Scientist: A tryptophan sits beside a phenylalanine on one helix of this site, forming an aromatic patch. The target is an Activator of Hsp90 ATPase homologue 1/2-like C-terminal domain-containing protein from an uncultured bacterium, and the design is an 83-residue minibinder.

Target sequence: MWKMFIDKKVEINAPSSKVWDVITKNEYTKEWTSWFGSDVTVVSDWKLDSPVLWKTPDWKVDVEGNVTKVEPWKFLRYTVFDVGSGRYDVDEDDGVTFELSEKEGKTQLHMMHGDFWIMADGKKYYDMTEKSWDIILPKIKELAEK

Starting binder: MTPEEILAELREKIREVEEISLDDDEGFDELIKEVGISLTFAPYFLAVFRETPEGEEIERLFQKLRRRFRERVAEYRRHRAAR

Computed backbone of the complex, before any changes:
Amino acid sequence: MWKMFIDKKVEINAPSSKVWDVITKNEYTKEWTSWFGSDVTVVSDWKLDSPVLWKTPDWKVDVEGNVTKVEPWKFLRYTVFDVGSGRYDVDEDDGVTFELSEKEGKTQLHMMHGDFWIMADGKKYYDMTEKSWDIILPKIKELAEK
Amino acid sequence: MTPEEILAELREKIREVEEISLDDDEGFDELIKEVGISLTFAPYFLAVFRETPEGEEIERLFQKLRRRFRERVAEYRRHRAAR
């Protein structure tokens, strides 16, 4: 079975509780999600099966998904789809995954995003999305270490 | 991809969305998949090009593509339901 996932690890000088806040709480997420579009924000209560909504300033939803796995301070996985295109069948590991591992007050953030193999032009989207995470992951780290 | 290639692709996709026939069921199915994927990943393109001279135009074209796509898909679904 062929798969194509972005797979990145970032060492963050902060406890996993702070890193979790940066990826889930609006006061932090708005700082790094604004790179995805003018005043774009993410809205979710981050509970299993709950919606994950990507909104613009006029409160219109552009991208949506749902939480498929969550362990507070340890693991978050959610899907993303354009609202107008509908949802497609996905494997259990598809979407964006953040896994946190804490040792000695520091956190390794393990981010995975895929699967790009099953998509038309998947390599194109993989390459661009990977470059995007190279911009965004350092911003998440910076926010967490403040 | 370069900013010029992205702009050209967005303009082509917008043209395809505007020109597709409401009677072309197979074409609409393919367009929904293709444009849907493009719009799903628009945020990542924007993040990469945000601070480039082309960034504002790229964002504007993604917004136009999203708007036109949603309008045309809604029109198509009404047309199909009326058959």

How do they meet?

Colleague: Every structure and outcome here is computed, not measured. The binder's second helix lies against that pair, target Trp35 and Phe36, and along the target helix bearing Tyr125 and Met128. Its third helix faces target Asp62 and Asp82. Each variant is compared with the incumbent, the best design so far.

Scientist: Is mutating binder Arg70 to Met, in the third helix, expected to enhance or reduce affinity?

Colleague: Expected to do neither. Arginine forms salt bridges with target Asp62 and Asp82 and hydrogen bonds to the backbone of Val61 and Asp62. Methionine gives these up and rests against target Gly84, so those polar links seem dispensable. The starting design stays.

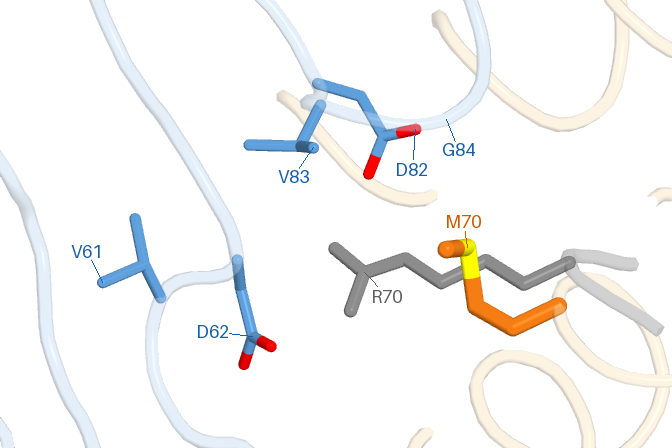
Arg70 to Met near target Asp62, Asp82 and Gly84, with the old side chain gray, the new one orange and target residues blue. Each close-up shows one of several predicted models, with close polar atoms joined by dashes; the discussion ignores those that don't recur across predictions.

Scientist: Is binder Tyr44 to Phe, in the second helix, harmful or helpful?

Colleague: Very harmful, apparently: the variant has no reliable predicted placement. Tyrosine nestles among target Phe36, His113, Thr129, Ser132 and Trp133. Only its hydroxyl is removed, and that has no identified hydrogen bond, so the contacts don't explain the drop.

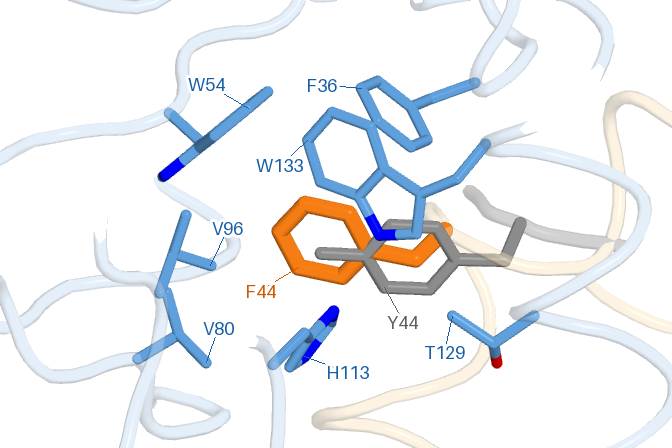
Tyr44 to Phe, with target Phe36, His113, Thr129 and Trp133.

Scientist: Does binding rise after binder Leu39 to Phe, in the same helix?

Colleague: No, it is predicted to fall sharply. Leucine leans against target Asp82, whereas with phenylalanine the binder's position becomes uncertain. A rigid ring may fit poorly beside that acidic stretch.

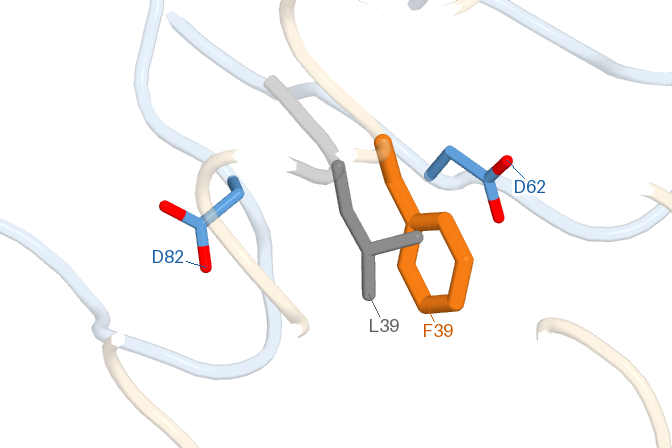
Leu39 to Phe, with target Asp62 and Asp82.

Scientist: How does binder Ile37 to Phe affect recognition of the target?

Colleague: Predicted recognition suffers badly. Isoleucine, also in the second helix, makes hydrophobic contact with target Met119 and Tyr125. Phenylalanine is hydrophobic too, yet gives no dependable complex, perhaps because it needs more room.

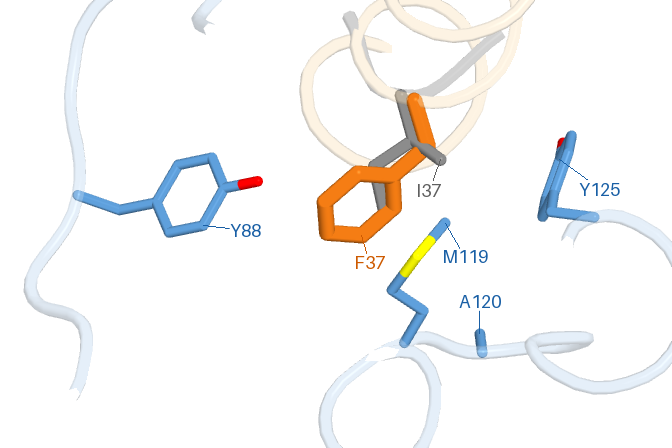
Ile37 to Phe, with target Met119 and Tyr125.

Scientist: Is binding worse or better with binder Ala47 to Asp, further along that helix?

Colleague: Predicted to be much worse, with no trustworthy arrangement of the chains. Alanine sits against target Trp35 and Phe36 and shares a backbone hydrogen bond with Trp35. Aspartate would press a charge against those rings, probably shedding water without gaining a partner.

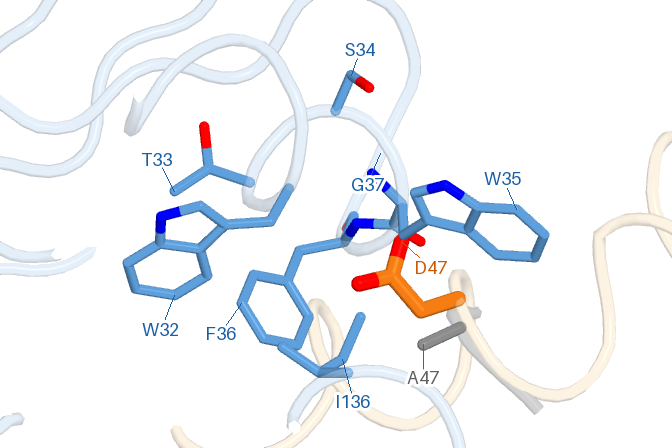
Ala47 to Asp, overlaid on the earlier design's pose, with target Trp35, Phe36 and Ile136.

Scientist: Should binder Ala47 to Val enhance or reduce affinity?

Colleague: It is expected to enhance it. The backbone hydrogen bond goes, but valine keeps both aromatic contacts and also reaches target Ser132, Ile135 and Ile136. Its extra methyl groups seem to fill a hydrophobic hollow that alanine leaves partly empty. The Val47 design becomes the incumbent.

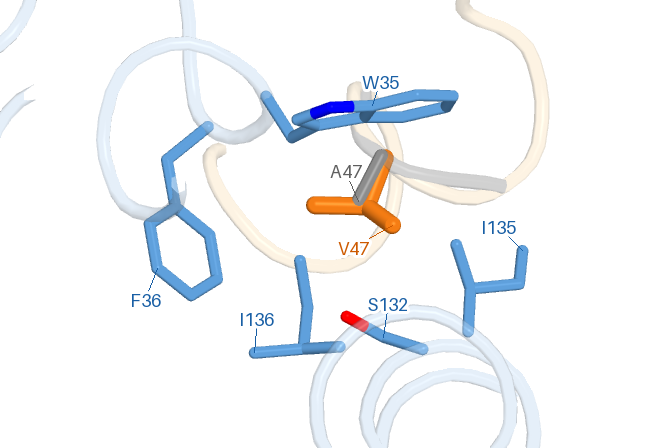
Ala47 to Val, with target Trp35, Phe36, Ser132, Ile135 and Ile136.

Scientist: Does binder Phe41 to Leu, in the second helix, harm or help?

Colleague: It harms considerably, by prediction. Phenylalanine touches target Phe116, Met119 and Tyr125, while leucine misses Met119. Some new contacts appear nearby, but binder Val47 loses target Phe36 and binder Val48 loses target Met128. A broad ring may be needed to seat the helix.

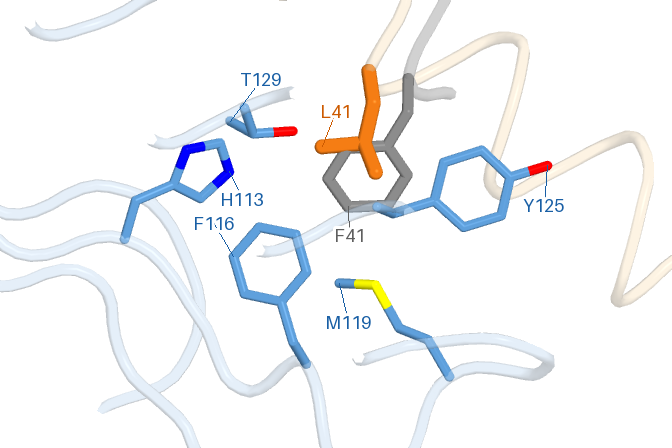
Phe41 to Leu, with target Phe116, Met119 and Tyr125.

Scientist: Does binding rise with binder Glu34 to Lys, earlier in that helix?

Colleague: No, the prediction falls steeply. Glutamate only grazes target Tyr125, and lysine finds no lasting partner. Binder Ile37 also loses target Tyr125, and binder Arg70 its hydrogen bond to target Val61. The charge reversal may shift the binder, though such a marginal contact hardly explains the size of the effect.

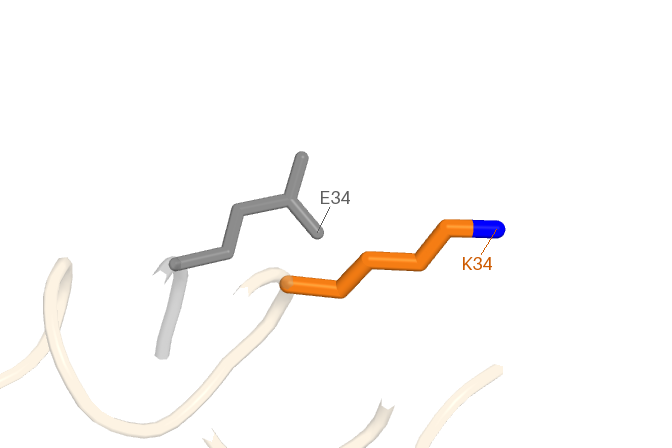
Glu34 to Lys, with no target residue near enough to be drawn.

Scientist: What does binder Arg50 to Ile, at the end of the second helix, do to recognition?

Colleague: It suffers greatly in the prediction, which leaves the binding mode unresolved. Arginine lies along target Trp35 and hydrogen bonds to the backbone of Ser34. Short, branched isoleucine cannot offer the same reach or a positive charge beside the ring.

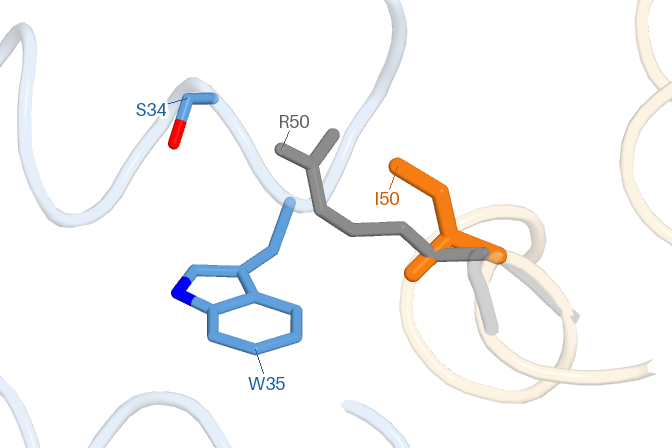
Arg50 to Ile, with target Ser34 and Trp35.

Scientist: Is binding worse or better with binder Phe45 to Gly, in mid-helix?

Colleague: Far worse, as modelled, and no convincing complex emerges. Phenylalanine covers target Tyr125 and Met128. Glycine removes that hydrophobic surface and may also loosen the helix.

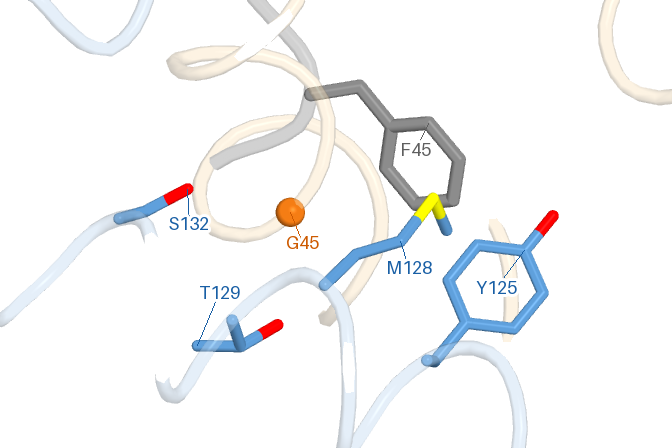
Phe45 to Gly, with target Tyr125 and Met128.

Scientist: Would binder Phe45 to His be affinity-enhancing or affinity-reducing?

Colleague: Expected to be reducing, though less severely than glycine. Histidine retains target Met128 but loses Tyr125. Its smaller, more polar ring seems only a partial substitute on this hydrophobic surface.

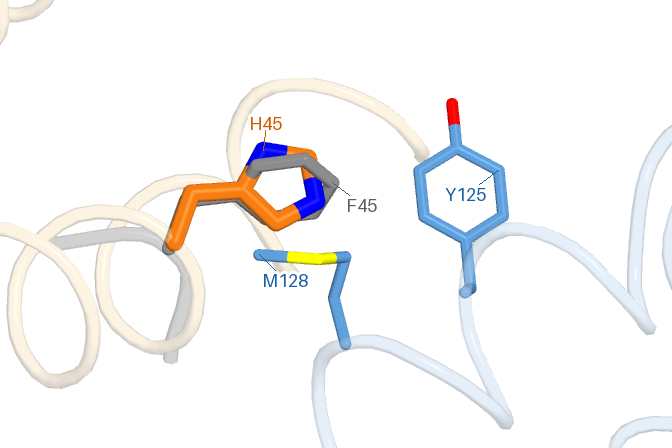
Phe45 to His, with target Tyr125 and Met128.

Scientist: Is binder Phe41 to Tyr harmful or helpful?

Colleague: Helpful, according to the prediction. Tyrosine keeps target Phe116, Met119 and Tyr125, which fits the idea that an aromatic ring belongs here. No new hydrogen bond appears, so the contacts leave the gain unexplained. The incumbent now carries Tyr41 and Val47.

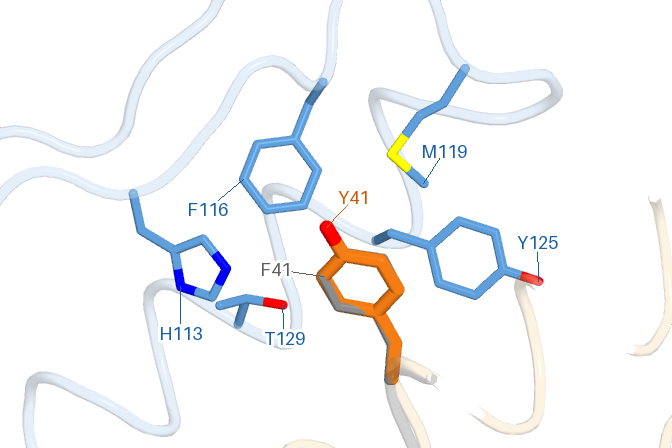
Phe41 to Tyr, with target Phe116, Met119 and Tyr125.

Scientist: Does binding rise after binder Arg50 to Asp?

Colleague: No, computed binding drops a long way. Aspartate loses the hydrogen bond to target Ser34 and only brushes Trp35. A short, negative side chain is probably a poor partner for an electron-rich ring.

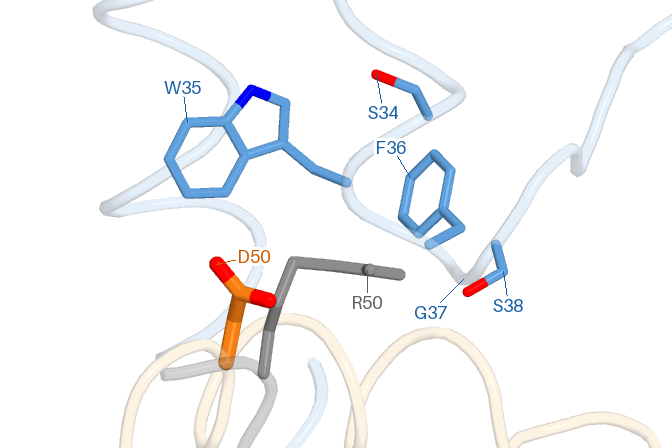
Arg50 to Asp, with target Ser34 and Trp35.

Scientist: How does binder Tyr44 to Phe affect recognition in this incumbent?

Colleague: Predicted recognition looks essentially the same. Phenylalanine keeps target Phe36, His113, Thr129, Ser132 and Trp133, so the ring seems sufficient here. The same mutation is very costly in the starting design; Val47 and Tyr41 may steady the interface, though their roles can't be separated. The incumbent keeps Tyr44.

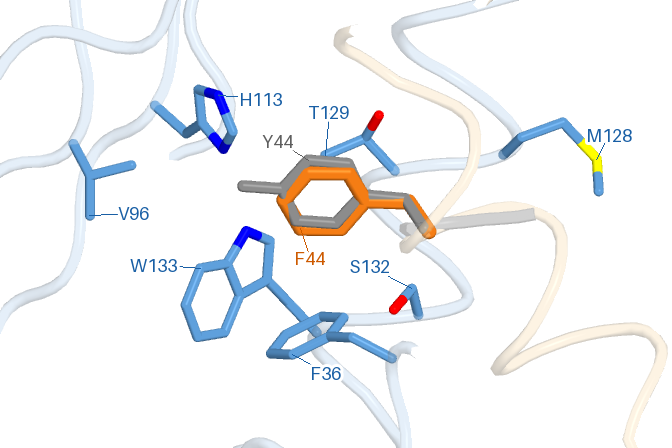
Tyr44 to Phe, with target Phe36, His113, Thr129, Ser132 and Trp133.

Scientist: Is binding worse or better with binder Leu39 to Ile?

Colleague: Predicted to be worse. Isoleucine scarcely reaches target Asp82, and binder Arg66 loses its salt bridge there. Binder Thr40 and Phe69 also part from target Val80 and Ser85, respectively. The two side chains are isomers, so shape is the likely cause: isoleucine branches closer to the backbone.

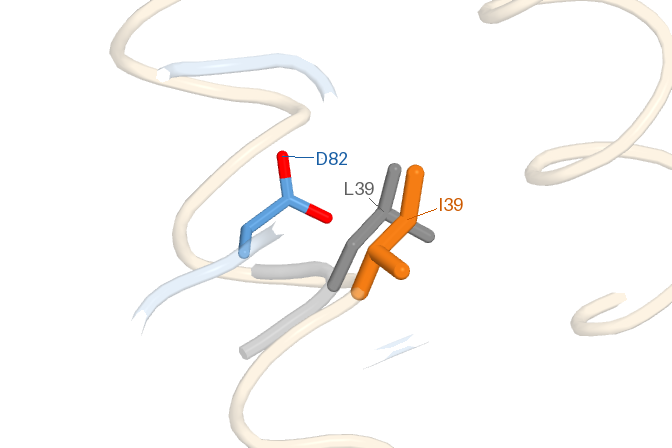
Leu39 to Ile, with target Asp82.

Scientist: Is binder Arg50 to Lys expected to enhance or reduce affinity?

Colleague: Neither, in the prediction, so Arg50 stays. Lysine lacks the hydrogen bond to target Ser34 but still lies along Trp35. Set beside isoleucine and aspartate, this suggests that a long, positive side chain against the ring matters more than that bond.

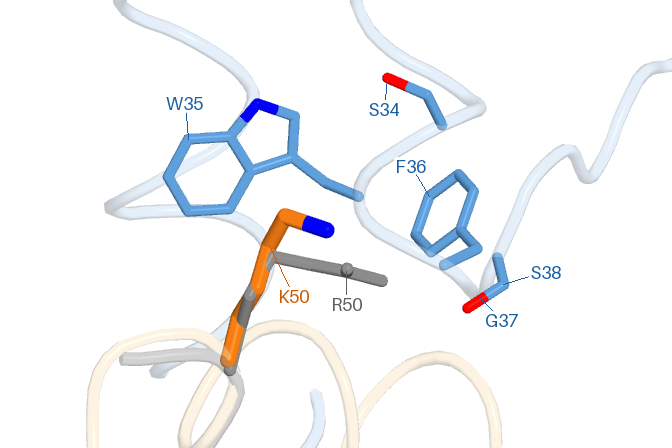
Arg50 to Lys, with target Ser34 and Trp35.

Scientist: Is binder Arg70 to Pro harmful or helpful?

Colleague: Harmful, the prediction says. In this incumbent, arginine hydrogen bonds to the backbone of target Val61 and Asp62 and touches Val83. Proline makes no persistent contact, and binder Ile32 and Phe69 both lose target Ser85. Since methionine is tolerated in the starting design, proline's short reach or its disruption of the helix is a likelier cause than the lost charge.

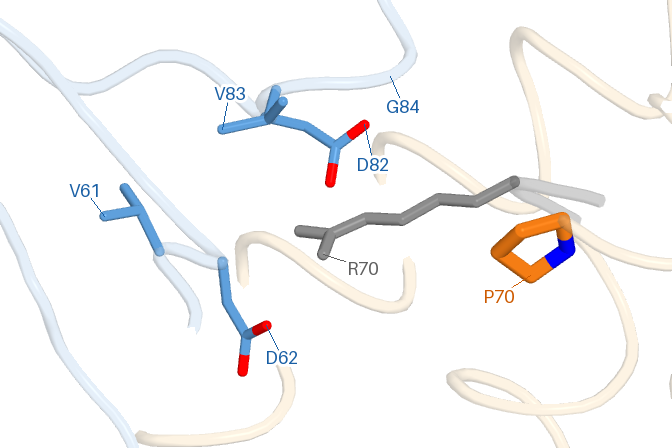
Arg70 to Pro, with target Val61, Asp62 and Val83.

Scientist: Does binding rise after binder Ser38 to Glu, in the second helix?

Colleague: No, it is predicted to stay about flat. Serine just skims target Tyr125, while glutamate rests on it and forms a salt bridge with target Lys124. Binder Lys13 no longer sits near that like charge, but binder Ile32 loses target Ser85. The new ion pair may barely repay the cost of shedding water. Ser38 stays.

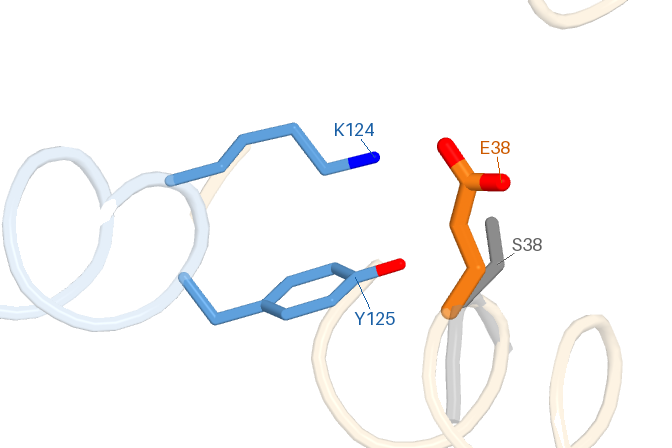
Ser38 to Glu, with target Lys124 and Tyr125.

Scientist: What does binder Leu39 to Phe do to recognition in this incumbent?

Colleague: Modelled recognition suffers heavily, as in the starting design. The ring meets target Asp62 instead of Asp82. Neighbouring contacts rearrange: binder Thr40 loses target Val80, and binder Ile32 moves from target Ser85 to Gly84. The bulkier side chain seems to displace this side of the interface.

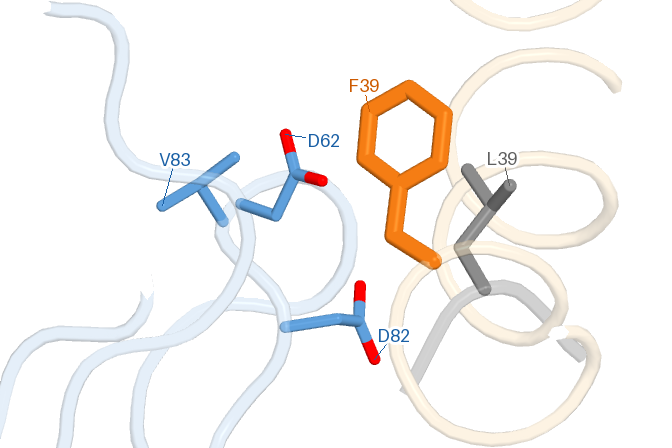
Leu39 to Phe, with target Asp62 and Asp82.

Scientist: Which design comes out best overall?

Colleague: The one combining Ala47 to Val with Phe41 to Tyr. It is predicted to bind far better than the start, with a confidently modelled interface.

Final binder: MTPEEILAELREKIREVEEISLDDDEGFDELIKEVGISLTYAPYFLVVFRETPEGEEIERLFQKLRRRFRERVAEYRRHRAAR

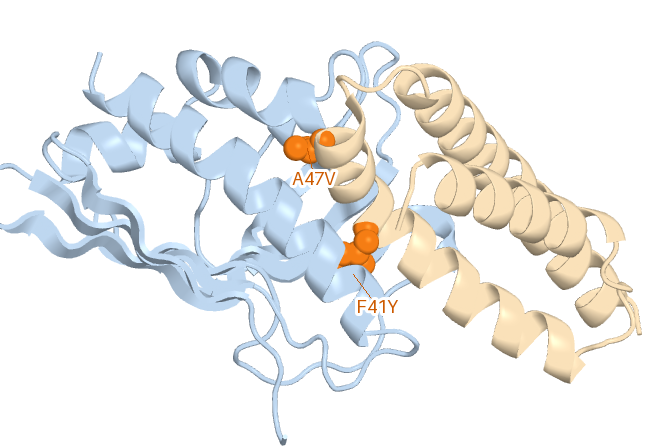
The final complex, with the target pale blue, the binder pale orange and the mutated side chains, Tyr41 and Val47, as orange spheres.

Scientist: So what does this target want from a binder?

Colleague: The predictions favor a closely fitted, largely hydrophobic face on the binder's second helix. Position 47 prefers valine, between target Trp35, Phe36, Ile135 and Ile136. Position 41 wants an aromatic ring, with tyrosine the best tried, against target Phe116, Met119 and Tyr125, and position 45 wants phenylalanine over target Tyr125 and Met128. The ring at 44 sits among target Phe36, His113 and Trp133, and tyrosine is the safer choice there. Position 50 wants arginine or lysine along target Trp35, and position 39 wants leucine beside target Asp82.

The predictions disfavor aspartate at 47, short side chains at 50, leucine at 41, glycine or histidine at 45, phenylalanine at 37 or 39, isoleucine at 39, lysine at 34 and proline at 70. Adding a salt bridge at 38 or removing those at 70 changes little, so fit against the target's aromatic and hydrophobic residues appears to count for more than those ion pairs.